Student: The target is a nuclear transport factor 2 family protein from Maribacter: MRRLFTTILLVSFLCSFSQTQEEAVKNTVDSFFESFHGRDAKGMQKWIHKDAVLRRTAPNENGIQALRVQNFDDLINGVASIPETTLFEEKLLSYTVQVDGPLAHVWTPYEFWMDNKLHHAGANSIQLFLEDGVWKIIYLVDSRTVEGATD

The starting binder is a nanobody, numbered sequentially along its chain: QVQLVESGGGPVEAGGSLRLSCAASGRTDGIVAMAWFRQAPGKEREFLSVLKYYADSVSIADSVKGRFTMSRDPAKITVYLQMNGLKPEDTAVYYCAASDDILPYNWDRPENYYDWGQGTQVTVSS

Predicted complex (target, then binder):
Amino acid sequence: MRRLFTTILLVSFLCSFSQTQEEAVKNTVDSFFESFHGRDAKGMQKWIHKDAVLRRTAPNENGIQALRVQNFDDLINGVASIPETTLFEEKLLSYTVQVDGPLAHVWTPYEFWMDNKLHHAGANSIQLFLEDGVWKIIYLVDSRTVEGATD
Amino acid sequence: QVQLVESGGGPVEAGGSLRLSCAASGRTDGIVAMAWFRQAPGKEREFLSVLKYYADSVSIADSVKGRFTMSRDPAKITVYLQMNGLKPEDTAVYYCAASDDILPYNWDRPENYYDWGQGTQVTVSS
Repeated sequence: MRRLFTTILLVSFLCSFSQTQEEAVKNTVDSFFESFHGRDAKGMQKWIHKDAVLRRTAPNENGIQALRVQNFDDLINGVASIPETTLFEEKLLSYTVQVDGPLAHVWTPYEFWMDNKLHHAGANSIQLFLEDGVWKIIYLVDSRTVEGATD
Repeated sequence: QVQLVESGGGPVEAGGSLRLSCAASGRTDGIVAMAWFRQAPGKEREFLSVLKYYADSVSIADSVKGRFTMSRDPAKITVYLQMNGLKPEDTAVYYCAASDDILPYNWDRPENYYDWGQGTQVTVSS
């Protein structure tokens, strides 16, 4: 009886710990994009590791998919410069979260909307590191594989 | 795909003026910015100006500020480069470029533009 109750309690604790870390990782991603939508440069920086890497796959001038090298400072300054009269939203459609100790990965298919019209879509591949009790983004690669309608 | 067609280049005497135009066709709904670059023989492409549709603003490179102005057609995706006080060193192929990505901050970099015209030659004689 005592050994069975101890085993059940330990298993329940481990399941709760795993679910809590997945929720914390998802909360970092959601908080970053909340700040993104709010044009909040300080808010976005809070969730990004100082050495974080930003990449994008997107068509080149010949329409062929290519790797673009970007950085988070340019992203943050670009977003913060968007006038309030321009509506935009990155809609995260679903989350696939994987956690192993201080490392996490999040896969989020997305749609980017501008002025209430679909502009483009793809997926985010996001890596996170647990630093001093906070999940921070260390790598973000997105893809652009769907274009919005012309009319 | 976006197709960009520049026009309005040609020979001009020093001190003269030209107006370049760039008309966009195809998938133009996604365009958030259009820019002018130029390339002299043996040189890299040089940024001249950008019109950011999403911000309704124009930025002009210091090297041509006061001589060149950029504007747009109010009804269609067409931009203009008015060039005044032309000098022999302005001789180059002038390119129109378009971006459908509002996230870049450094609009003076050619790699932030996905679509390019074939260019129009401007030749300034002394």

Where do they meet?

Tutor: Every structure and binding outcome here is computed rather than measured. The binder's CDR3 loop sets Ile102 and Leu103 into a hydrophobic patch formed by target Phe36, Leu75, Ile82, Phe112 and Met114. Binder Asp100 and Asp101 pair with target Arg144 and Arg56, while CDR1 and CDR2 add contacts nearby.

Student: What does tyrosine 105 to tryptophan do in the binder?

Tutor: The design is predicted to bind worse. Tyr105 lies against target Asn77 and Gly78, whereas tryptophan meets Arg56 and Gln70, suggesting that the larger ring fits that helix poorly.

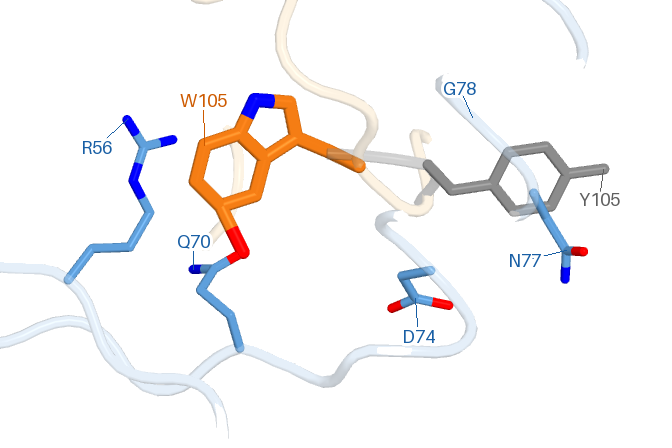
Tyrosine 105 (gray) to tryptophan (orange), with target Arg56, Gln70, Asn77 and Gly78 in blue. Throughout, dashed lines are the polar contacts of just the one model drawn; a bond that most other predictions lack is treated as absent in the text.

Student: And valine 32 to alanine?

Tutor: Predicted affinity is lower. Val32 in CDR1 rests against target Met114, and alanine, probably too short, makes no lasting contact.

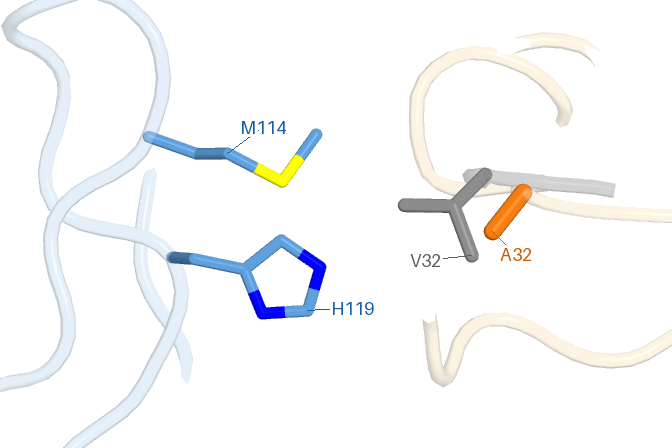
Valine 32 to alanine, with target Met114 and His119.

Student: What about leucine 103 to phenylalanine?

Tutor: It is predicted to bind more tightly and becomes the running best. The ring keeps leucine's contacts with target Phe36 and Leu75 and also reaches Val79, Ile82 and Phe112. It seems to fill the hydrophobic patch more completely, burying more nonpolar surface.

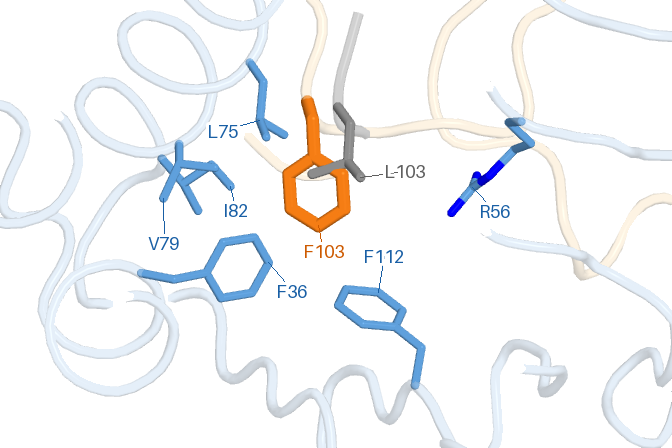
Leucine 103 to phenylalanine, with target Phe36, Leu75, Val79, Ile82 and Phe112.

Student: With Phe103 in place, what about aspartate 100 to glutamate?

Tutor: That is a poorer predicted binder. Asp100 now forms salt bridges with target Arg68 and Arg144. Glutamate holds Arg144 but loses Arg68 and lies near the target's negative Glu147, so the extra length apparently misplaces the charge.

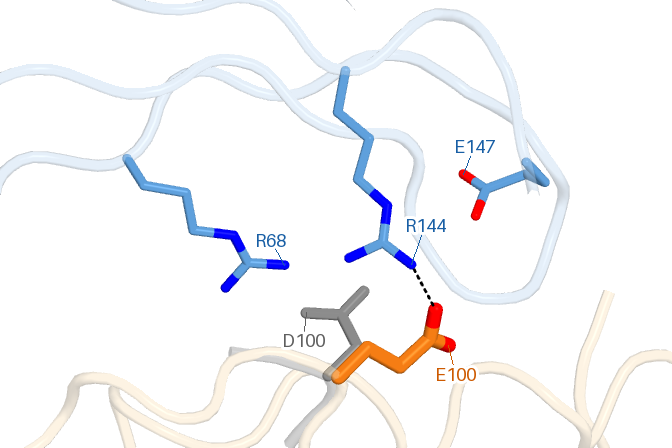
Aspartate 100 to glutamate, with target Arg68, Arg144 and Glu147.

Student: And aspartate 101 to arginine?

Tutor: This design is predicted to bind far worse. Asp101 pairs with target Arg56 and hydrogen bonds to Gln70. The variant cannot be placed reliably, so its contacts are unknown, but repulsion from the target's arginines is a plausible cause.

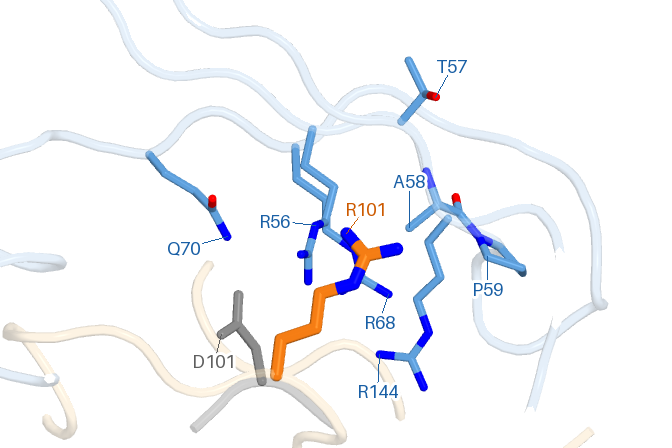
Aspartate 101 to arginine, laid onto the earlier design's pose, with target Arg56, Arg68, Gln70 and Arg144.

Student: How does tyrosine 105 to glutamine fare?

Tutor: It is predicted to bind more weakly. Glutamine still touches target Asp74 and Gly78 but gives up Asn77, Ser81 and the backbone hydrogen bond to Asp74. Binder Ile102 also loses target Ile82. A flat ring probably covers this helix better.

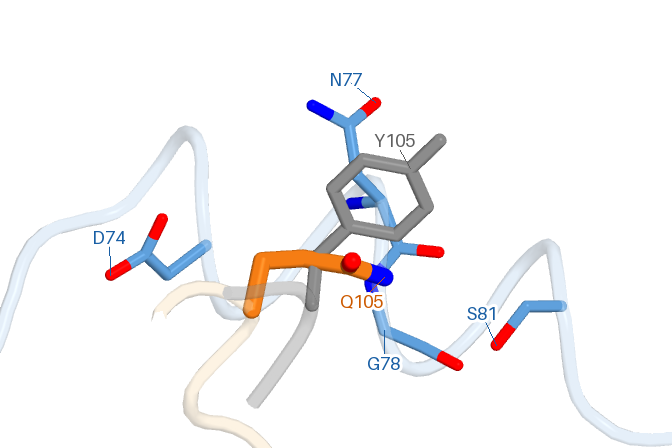
Tyrosine 105 to glutamine, with target Asp74, Asn77, Gly78 and Ser81.

Student: And tyrosine 114 to serine?

Tutor: The design is less likely to bind, by the model. Tyr114 in CDR3 leans on target Arg68 and hydrogen bonds to Gln70. Serine makes only a backbone hydrogen bond with target Glu61, which seemingly cannot compensate.

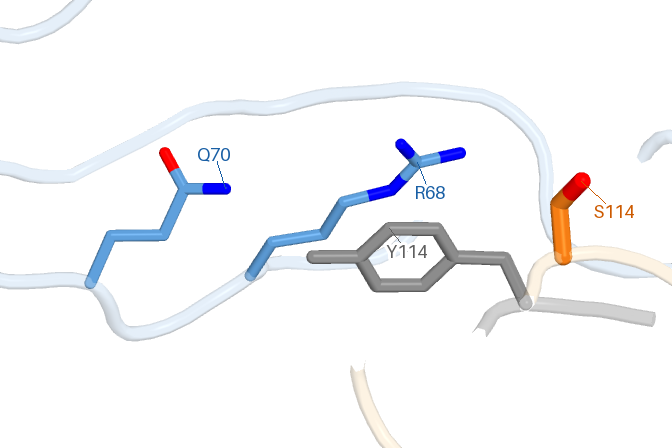
Tyrosine 114 to serine, with target Arg68 and Gln70.

Student: What does proline 104 to threonine do?

Tutor: Predicted affinity is higher, and Thr104 joins the running best. Proline grazes target Asp74 and Gly78, and threonine only brushes Gly78, so their own contacts don't explain it. Binder Phe103 now reaches target Phe88, perhaps because replacing the rigid proline lets the loop settle differently.

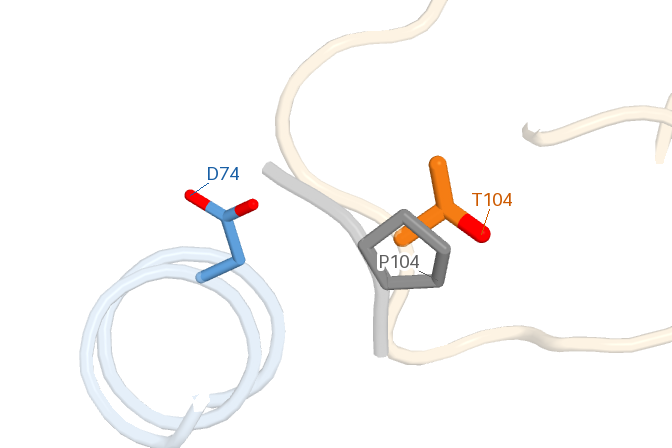
Proline 104 to threonine, with target Asp74.

Student: What about glycine 30 to histidine?

Tutor: Predicted binding is about the same, so glycine stays. This CDR1 position keeps its backbone hydrogen bond to target His119 and now also rests against that residue, while binder Asp100 loses its backbone bond to target Arg144.

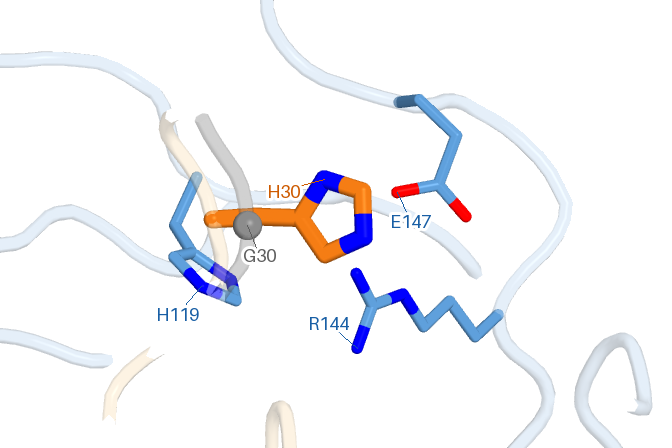
Glycine 30 to histidine, with target His119, Arg144 and Glu147.

Student: And valine 32 to histidine?

Tutor: That is a far poorer predicted binder. Histidine keeps target Met114 and adds contact and a hydrogen bond with His119. Binder Asp100 loses its backbone bond to target Arg144, but that also happens with histidine at 30, so the contacts don't explain so large a drop.

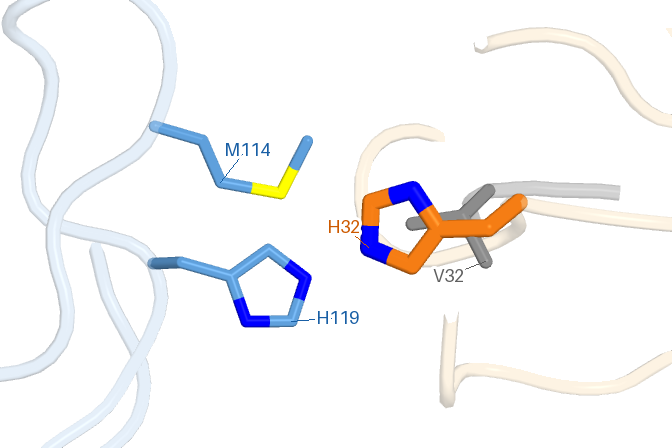
Valine 32 to histidine, with target Met114 and His119.

Student: How about asparagine 106 to histidine?

Tutor: It is predicted to bind better and becomes the running best. Both residues hydrogen bond from CDR3 to target Asp74, so the contacts leave the gain unexplained.

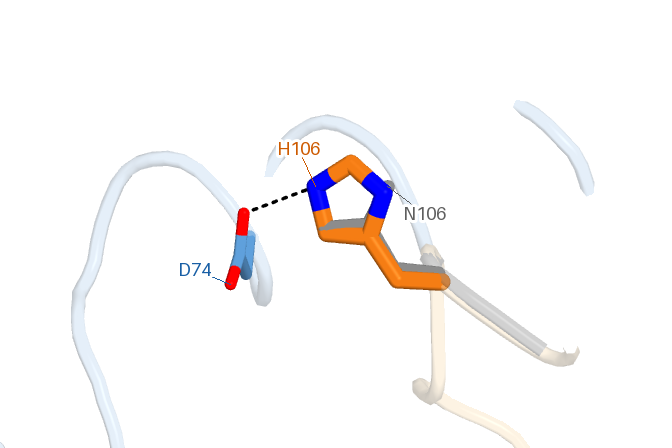
Asparagine 106 to histidine, with target Asp74.

Student: And tyrosine 105 to glutamate?

Tutor: Predicted affinity is lower. Tyrosine lies across target Asp74, Asn77 and Gly78. Glutamate rests only against Asn77, with a backbone hydrogen bond to Asp74, and binder Phe103 loses target Phe88. Reduced coverage of the helix is a likely cause, and a negative charge near Asp74 may add to it.

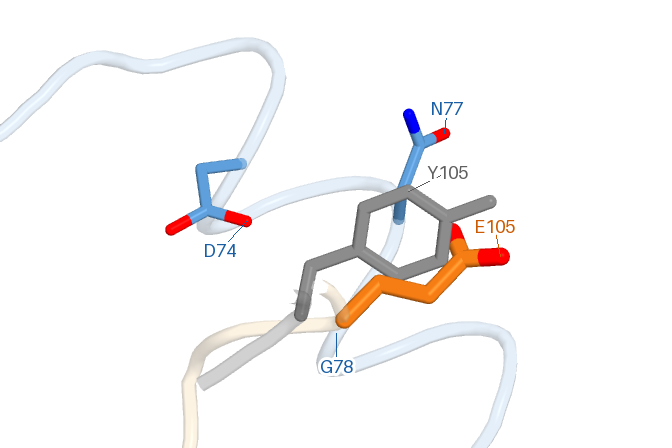
Tyrosine 105 to glutamate, with target Asp74, Asn77 and Gly78.

Student: What does aspartate 29 to serine do?

Tutor: Predicted affinity is essentially unchanged, so Asp29 stays. Serine still touches target Thr150, and the hydrogen bond moves from the backbone of Thr150 to that of Gly148 in the same loop.

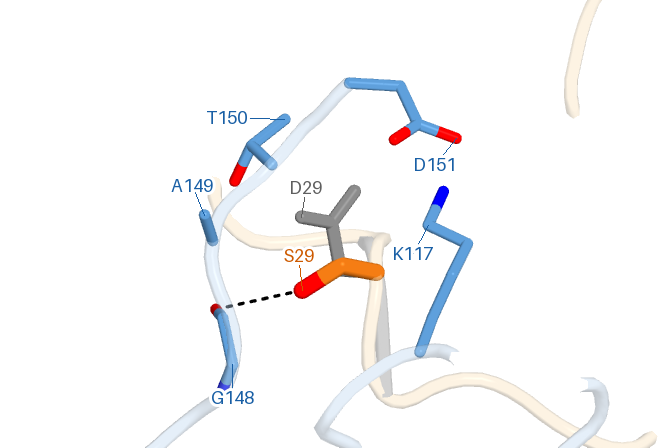
Aspartate 29 to serine, with target Gly148, Thr150 and Asp151.

Student: And glycine 30 to leucine?

Tutor: It is predicted to bind about as well and is not kept. Leucine retains the backbone bond to target His119 and adds contact with His119 and Val146. Binder Gln1 gains target Asn62, while binder Asp100 sits less closely against target Arg144. These changes may offset each other.

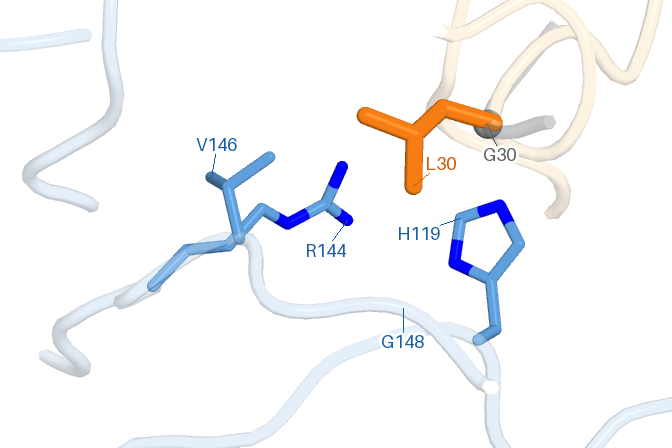
Glycine 30 to leucine, with target His119, Arg144 and Val146.

Student: How does aspartate 29 to glutamine fare?

Tutor: It is about as likely to bind, by the model, and the running best stands. Glutamine touches target Thr150 without aspartate's hydrogen bond, and binder Gln1 picks up target Gly63. Neither that bond nor the charge seems essential.

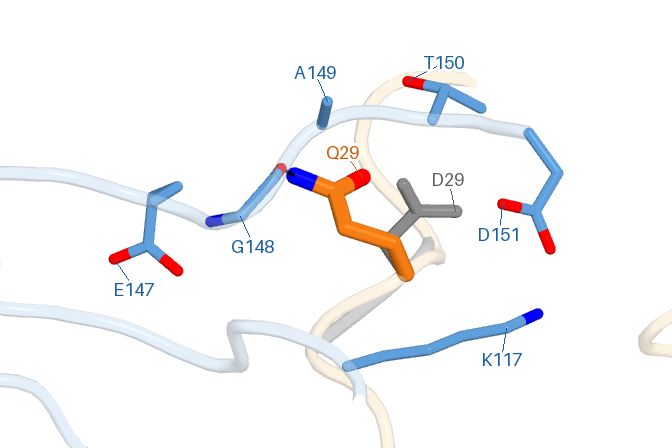
Aspartate 29 to glutamine, with target Lys117, Thr150 and Asp151.

Student: And glycine 30 to alanine?

Tutor: Predicted binding is similar, and glycine stays. The hydrogen bond to target His119 persists, presumably because it uses the binder's backbone and needs no particular side chain.

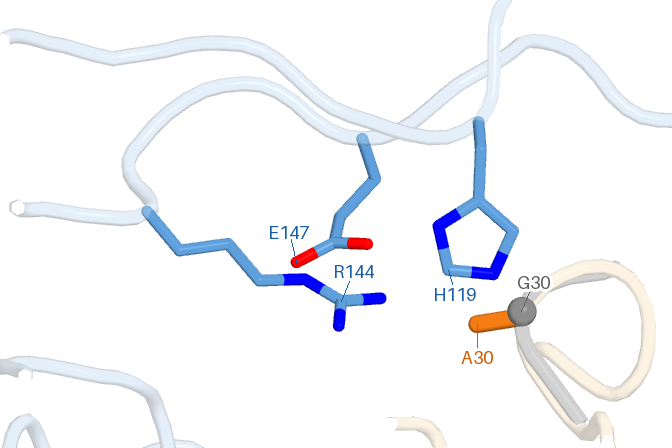
Glycine 30 to alanine, with target His119, Arg144 and Glu147.

Student: Which design is best overall?

Tutor: The one combining leucine 103 to phenylalanine, proline 104 to threonine and asparagine 106 to histidine. It is predicted to bind far better than the start, with a confidently modelled interface: QVQLVESGGGPVEAGGSLRLSCAASGRTDGIVAMAWFRQAPGKEREFLSVLKYYADSVSIADSVKGRFTMSRDPAKITVYLQMNGLKPEDTAVYYCAASDDIFTYHWDRPENYYDWGQGTQVTVSS

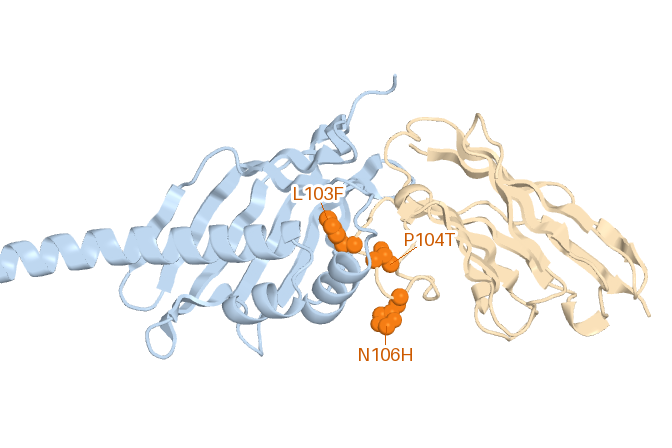
The final complex, with the target pale blue, the binder pale orange and the substituted side chains as orange spheres.

Student: So what does this target want from a binder?

Tutor: The predictions favor a CDR3 with a hydrophobic center and well-placed acids beside it. Phenylalanine at binder 103 fills the nonpolar patch alongside Ile102, and aspartates at 100 and 101 meet target Arg144, Arg68 and Arg56. Tyrosine suits 105, against the target helix, and 114, against target Arg68. Threonine at 104 and histidine at 106 are favored for less clear reasons.

In CDR1, the predictions prefer valine at 32, against target Met114, while 29 and 30 tolerate the substitutions tried without benefit. In CDR2, Tyr54 and Ala55 touch target Pro83, but like binder Ile102 they are untested.

The predictions argue most strongly against arginine at 101 and histidine at 32. They also disfavor lengthening the acid at 100, shrinking 32 or 114, and exchanging Tyr105 for a larger ring or a flexible polar chain.